# Antibody Fv designs against a cyanobacterial XRE family regulator

Target, an XRE family transcriptional regulator from Cyanophyceae (possibly a single domain): MYASLPRRQRKRHHRVDEIKVLPLEPSEFCKRWVDMPPEERGYYKVCVKAPAAATGLSERTVQGWGKNFEKRPDYVLNILRKEDILNQIRKLVLPPDAIKE

Starting Fv, heavy and light variable domains: VH: QVQLLESGGKLVKPGGSLRLSCAASGFNIGNYMMIWIRQAPGKGLEWISYIGAMINVTIYADSLMGRFTISRDNAKNSLYLQMNSLRTEDTAVYYCARRYYDPSKSNRHRRYIEHWGQGTLVTVSS VL: DIVMTQSPLSLPVTPGEPASISCRSSQSLLNRNGYSNLEWYLQKPGQSPQLLIYLVSNRFSGVPDRFSGSGSGTDFTLKISRVEAEDAGVYYCMQSGSLPNTFGGGTKVEIK

The two are predicted to dock like this:
Amino acid sequence: MYASLPRRQRKRHHRVDEIKVLPLEPSEFCKRWVDMPPEERGYYKVCVKAPAAATGLSERTVQGWGKNFEKRPDYVLNILRKEDILNQIRKLVLPPDAIKE
Amino acid sequence: QVQLLESGGKLVKPGGSLRLSCAASGFNIGNYMMIWIRQAPGKGLEWISYIGAMINVTIYADSLMGRFTISRDNAKNSLYLQMNSLRTEDTAVYYCARRYYDPSKSNRHRRYIEHWGQGTLVTVSS
Amino acid sequence: DIVMTQSPLSLPVTPGEPASISCRSSQSLLNRNGYSNLEWYLQKPGQSPQLLIYLVSNRFSGVPDRFSGSGSGTDFTLKISRVEAEDAGVYYCMQSGSLPNTFGGGTKVEIK
Repeated sequence: MYASLPRRQRKRHHRVDEIKVLPLEPSEFCKRWVDMPPEERGYYKVCVKAPAAATGLSERTVQGWGKNFEKRPDYVLNILRKEDILNQIRKLVLPPDAIKE
Repeated sequence: QVQLLESGGKLVKPGGSLRLSCAASGFNIGNYMMIWIRQAPGKGLEWISYIGAMINVTIYADSLMGRFTISRDNAKNSLYLQMNSLRTEDTAVYYCARRYYDPSKSNRHRRYIEHWGQGTLVTVSS
Repeated sequence: DIVMTQSPLSLPVTPGEPASISCRSSQSLLNRNGYSNLEWYLQKPGQSPQLLIYLVSNRFSGVPDRFSGSGSGTDFTLKISRVEAEDAGVYYCMQSGSLPNTFGGGTKVEIK
């Protein structure tokens, strides 16, 4: 999934401007962070909530981007990339489930 | 070991409010989809709400008519259900539960409720 | 909402005999990915529900092989090949492929 990002990343130096040139479409953000397979009925209704939460925009605004989010404003892409990176960092700082006995 | 322990169920009058808590141990609650399910006395199970992992997407059963709010506090490793405008038909044992979901390519079709709490009884009566 | 209908409502069974529980959905549970999210749960007297079967026919870890699930489309069955005293309780089917997720009304299995 998103662990399969281009592997020229990460542990090594990645310049900040290289991070900025990797925009993230709302549809891909949803595939990464929504807890529902894209193939299930009702996926779109749940998907609308994820970019809304990430950007601070209303669900109605996100619904206005269309079924495939094709009408999204361009500035959303960098916001979603930053939120994606923050979520990856949040997962790393949470104790792993191996703490369960 | 994974454990879920609900608390806060009690007798309340119609129109009242009540907050249920679910303390989680053995895992980090922020990593999982968490759900509330209820069971009226002598009746079957009813799914009522969920909250998604990481990004706190929330979904509710339409039958709740907007009266309930699910939330989570990762620092306390706890799930909550705020119940307002309670009605006699809300009388039930309330379970919190953890849902398995692995978004990896090979397993993302697998979803099931692997862990349930022991439940807490809410009684709404005059 | 997808309505899940179970039958029978009550099922008295002699120990050692087979049991069969039917679950029918008001709509097909087959997703575009070829899977059906149909699960079976057992609630023993005085206990919380526990998972038995997921994706129609997969036994959850620790569930004895006397439990089996089958079915497709709208018709699903849970079978217990030889009922034991510990199998007493209420069995629920649930669909989890559409929101809201919905349970069947339950089938009470009693050991007689």

The site comprised a target loop from V34 to G42, helical residues including W33, V46, K49, A50, N87, R90 and K91, and the stretch around P95 and D97. Binder residues are labelled heavy or light and numbered sequentially along each chain; unlabelled residues belong to the target.

All structures and outcomes here were computed and remain experimentally unverified. Each design was made from, and compared with, the best so far, called the template.

## 1. Light position 32

The replacement was R to S at light position 32, where arginine lay against E39 and hydrogen-bonded to the backbone of P38 and E39. Predicted affinity was essentially unchanged. Serine only grazed E39, suggesting that those bonds added little net stability.

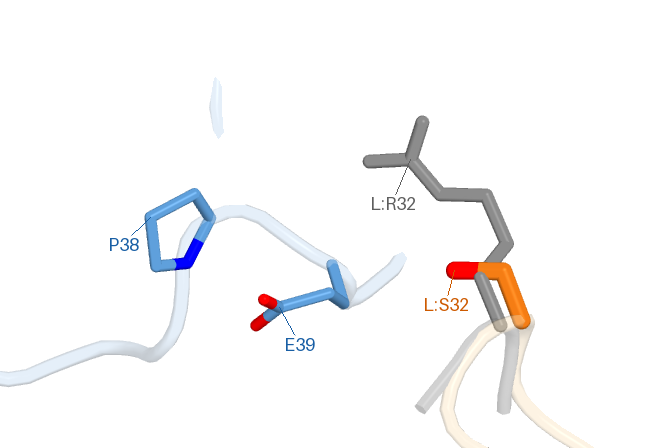
Light R to S at position 32 near P38 and E39, with the old side chain gray, the new one orange and target residues blue. Each close-up shows one of several predicted models, with close polar atoms joined by dashes; the text counts only contacts that most of the models share.

## 2. Heavy position 50

Heavy Y50, which brushed V46, was changed to S. The design was predicted to bind about as well as the template. Serine made no lasting target contact, so the ring was probably peripheral.

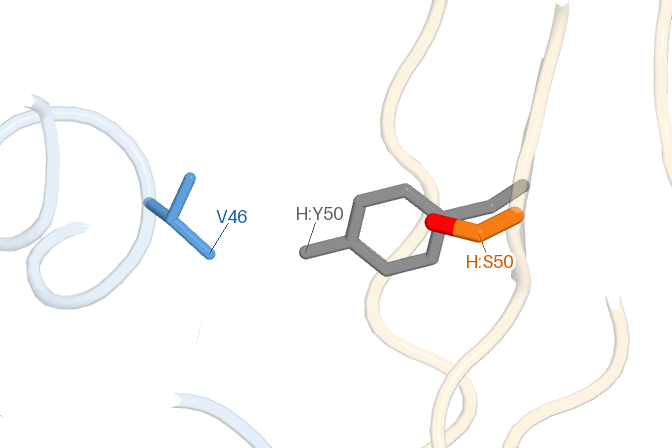
Heavy Y to S at position 50, with V46.

## 3. Heavy positions 57 and 58

The heavy chain took V to P at position 57 and T to R at position 58. Valine had rested on K49 and A50, while threonine skimmed K49. Predicted affinity fell sharply, and the model could not place the binder reliably. Proline may have distorted CDR-H2, or arginine may have been repelled by K49; the effects were not separated.

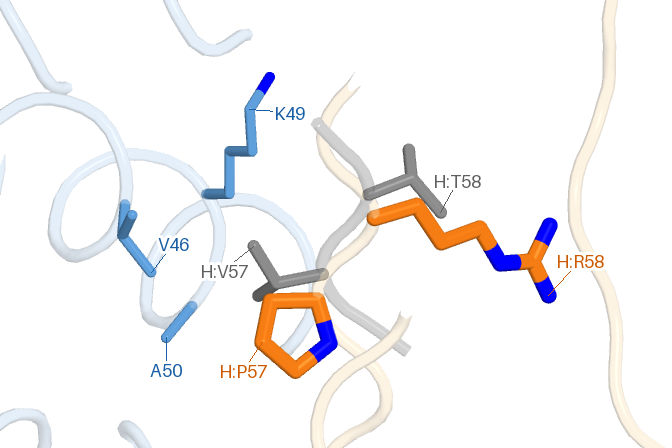
Heavy V to P at position 57 and T to R at position 58, with V46, K49 and A50.

## 4. Light positions 33 and 99

This design paired light N to T at position 33 with light L to G at position 99. The old residues lay against E39 and grazed V46, respectively. The prediction came out level. Threonine kept the E39 contact, while glycine lost touch with the target. Elsewhere, heavy CDR-H1 traded hydrogen bonds around P95 and D97 for others, perhaps of similar value.

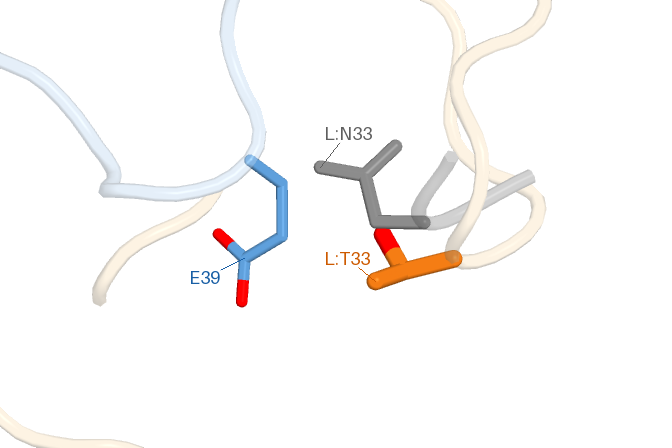
Light N to T at position 33, with E39.

## 5. Heavy position 54 and light position 33

The replacements were M to V at heavy position 54, which contacted W33, R90 and K91, and N to A at light position 33, beside E39. The modelled interaction got stronger, and both entered the template. Valine sat against W33, N87 and K91, and alanine still met E39. A compact, less flexible side chain may have suited the surface by W33, but neither replacement was tested alone.

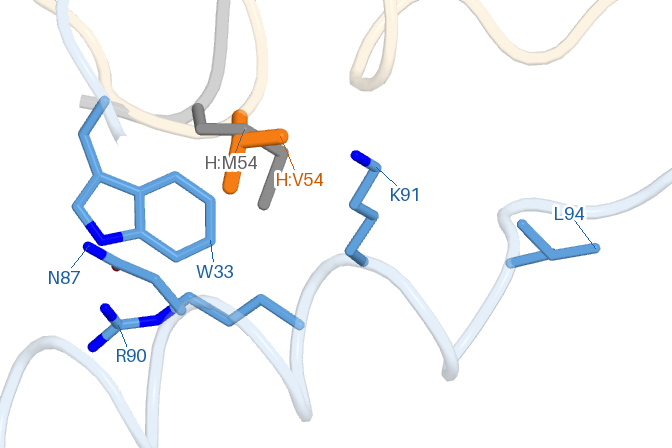
Heavy M to V at position 54, with W33, N87, R90 and K91.

## 6. Heavy position 101

Heavy Y101, lying across D35, M36 and P37, was replaced by R. Predicted binding barely moved. Arginine made only glancing contact with D35 and D97; attraction to these acids may have offset the lost ring packing.

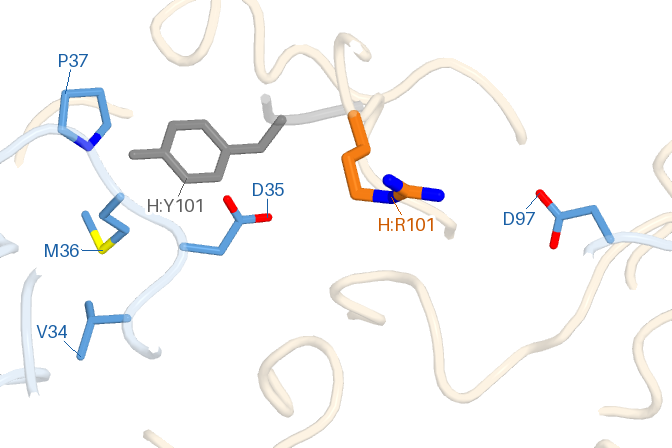
Heavy Y to R at position 101, with D35, M36, P37 and D97.

## 7. Heavy position 52

The replacement was G to M at heavy position 52, where glycine scarcely reached D35. This design was predicted to bind more tightly and became the template. Methionine settled against V34 and D35, probably filling space that glycine had left empty with a flexible, nonpolar side chain.

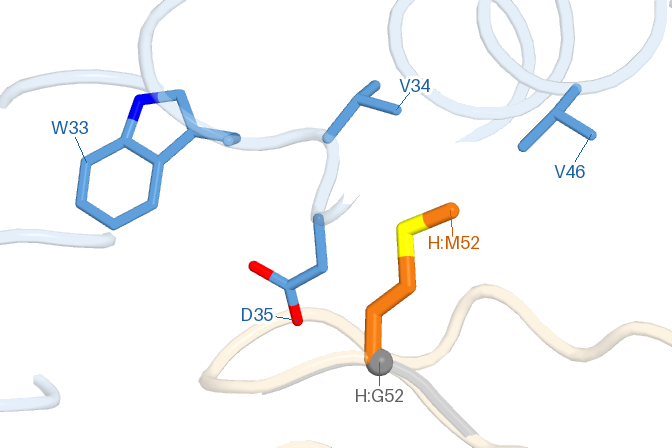
Heavy G to M at position 52, with W33, V34, D35 and V46.

## 8. Heavy position 26

Heavy G26, which had no stable target contact, became S. Predicted affinity held steady. Serine just reached the terminal E101, apparently too lightly to matter.

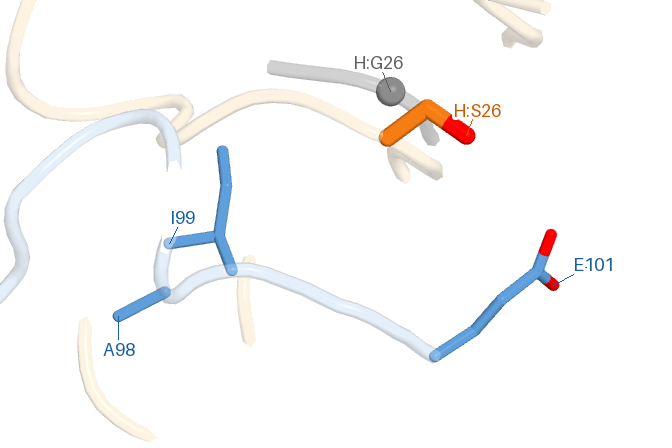
Heavy G to S at position 26, with A98, I99 and E101.

## 9. Heavy position 27

Heavy F27, also without a persistent target contact, was changed to H. The modelled interaction stayed much the same. Histidine brushed D97 and heavy Y32 came to rest on it, suggesting little reward for contact there.

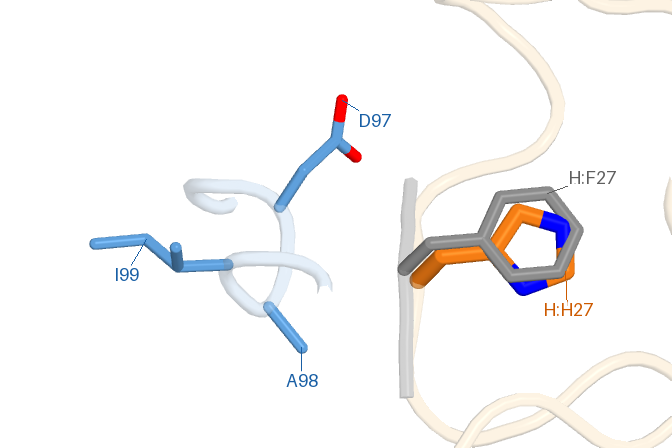
Heavy F to H at position 27, with D97, A98 and I99.

## 10. Heavy position 101 and light position 32

Heavy Y to R at position 101 was combined with light R to S at position 32. Tyrosine had covered D35 through P37, and light R32 now only skimmed P38 and E39. The design came out even in the prediction. Heavy R101 formed a salt bridge with D97, and light S32 grazed E39. However, heavy M33 and A53 lost D35, and heavy R108 lost its salt bridge to E39, so gains and losses may have cancelled.

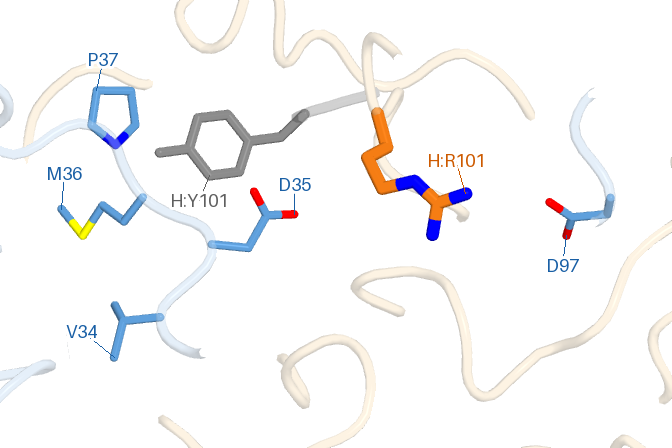
Heavy Y to R at position 101, with D35, M36, P37 and D97.

## 11. Heavy positions 27 and 54

The heavy chain took F to L at position 27, which lacked a steady contact, and V to T at position 54, which met W33, N87 and K91. Predicted affinity neither rose nor fell appreciably. Leucine brushed D97, while threonine retained W33 and K91 but not N87. Its valine-like shape probably preserved the main packing.

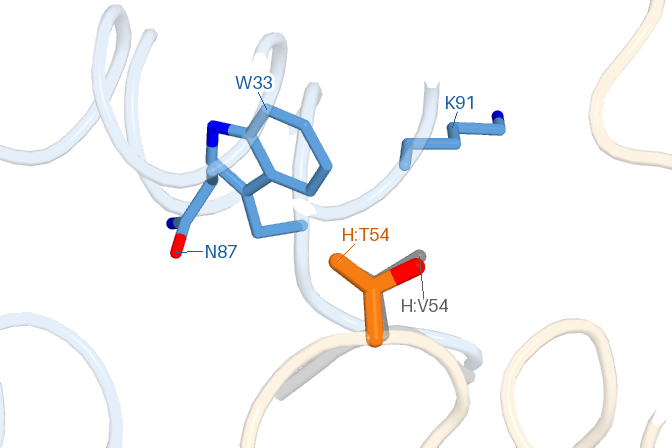
Heavy V to T at position 54, with W33, N87 and K91.

## 12. Heavy position 109 and light position 27

The replacements were heavy H to F at position 109, which grazed P37 and E39, and light Q to I at position 27, which hydrogen-bonded to R41. Binding was predicted to be similar. Phenylalanine lay against P37 and isoleucine against R41, so added nonpolar contact may merely have balanced the lost bond.

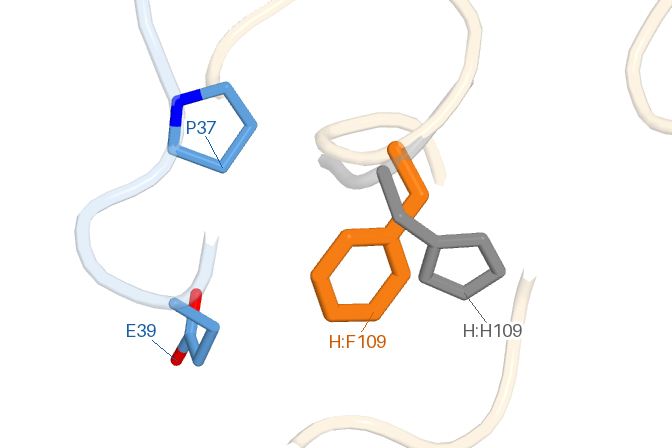
Heavy H to F at position 109, with P37 and E39.

## 13. Heavy positions 32 and 52

This design combined heavy Y to N at position 32, then without a stable contact, and heavy M to R at position 52, which rested on V34 and D35. It was predicted to bind far more weakly. Asparagine hydrogen-bonded to D97, and arginine kept the methionine's contacts while also packing against W33 and bonding to its backbone. Heavy V54 lost N87 and heavy R111 lost P37, though other contacts appeared. These changes did not readily explain so large a drop. Burying a charge near W33 and V34 may have been costly, but removing the tyrosine could also have contributed.

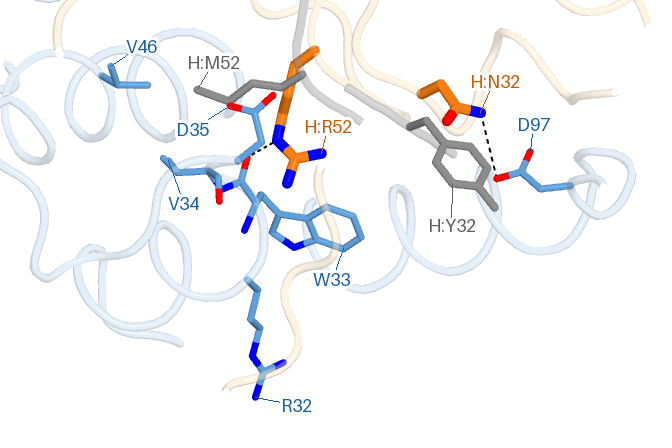
Heavy M to R at position 52 and Y to N at position 32, with W33, V34, D35 and D97.

## 14. Light positions 97 and 99

The light chain took G to S at position 97, which skimmed E40 and R41, and L to E at position 99, which lay against V46. Predicted affinity rose, and both replacements were carried forward. Serine hydrogen-bonded to E40, glutamate contacted M36 as well as V46, and light N31 gained contact with E39. The pair probably secured the target loop better, although their individual shares were unresolved.

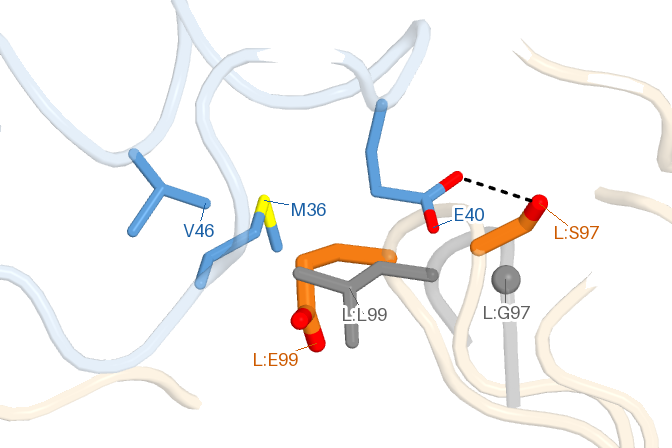
Light G to S at position 97 and L to E at position 99, with M36, E40 and V46.

## 15. Heavy position 101

Y to R at heavy position 101 was made on the updated template, where tyrosine still spanned D35 through P37. The design came out behind in the prediction. Heavy R101 and R108 formed salt bridges with D35, and light Y35 bonded to E40, but heavy M33 and A53 lost D35 and heavy R111 lost P37. Since this replacement had been neutral in designs 6 and 10, charge pairing apparently compensated for the ring only in some backgrounds.

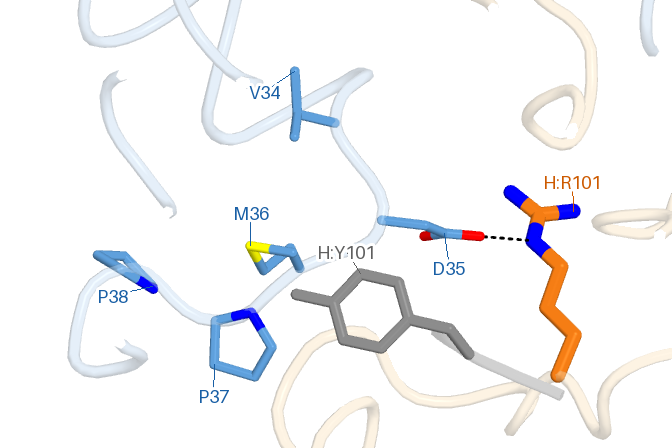
Heavy Y to R at position 101, with D35, M36, P37 and P38.

## Final design and target preferences

Design 14 was the best overall, with a confidently modelled interface and much higher predicted affinity than the start. It carried heavy M52 and V54 and light A33, S97 and E99.

Final sequences: VH: QVQLLESGGKLVKPGGSLRLSCAASGFNIGNYMMIWIRQAPGKGLEWISYIMAVINVTIYADSLMGRFTISRDNAKNSLYLQMNSLRTEDTAVYYCARRYYDPSKSNRHRRYIEHWGQGTLVTVSS VL: DIVMTQSPLSLPVTPGEPASISCRSSQSLLNRAGYSNLEWYLQKPGQSPQLLIYLVSNRFSGVPDRFSGSGSGTDFTLKISRVEAEDAGVYYCMQSSSEPNTFGGGTKVEIK

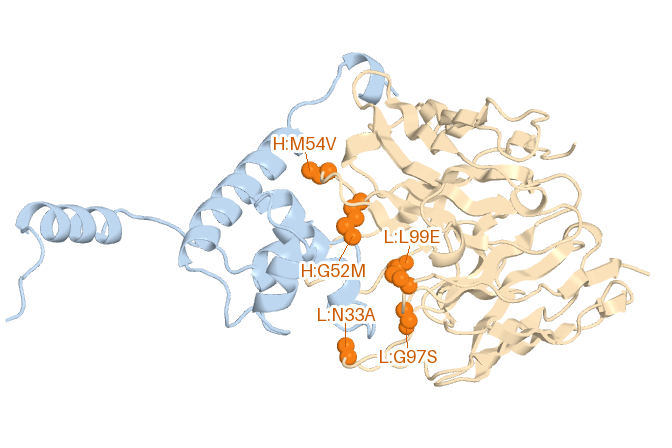
The final complex, with the target pale blue, the binder pale orange and side chains differing from the start as orange spheres.

The predictions favored a largely nonpolar CDR-H2: methionine at heavy 52 against V34 and D35, a compact branched residue at heavy 54 against W33, and retained heavy I55, V57 and I59 along W33, V46, K49 and A50. Heavy Y101 covered D35 through P37, and arginine there never improved predicted binding. On the light chain, the favored design offered E39 and E40 neutral hydrogen-bonding side chains (light N31, Y35, N37 and S97), with light E99 against M36 and V46.

Extra contacts near D97 brought no evident predicted gain. The combinations most strongly disfavored were proline at heavy 57 with arginine at heavy 58, and arginine at heavy 52 with asparagine at heavy 32.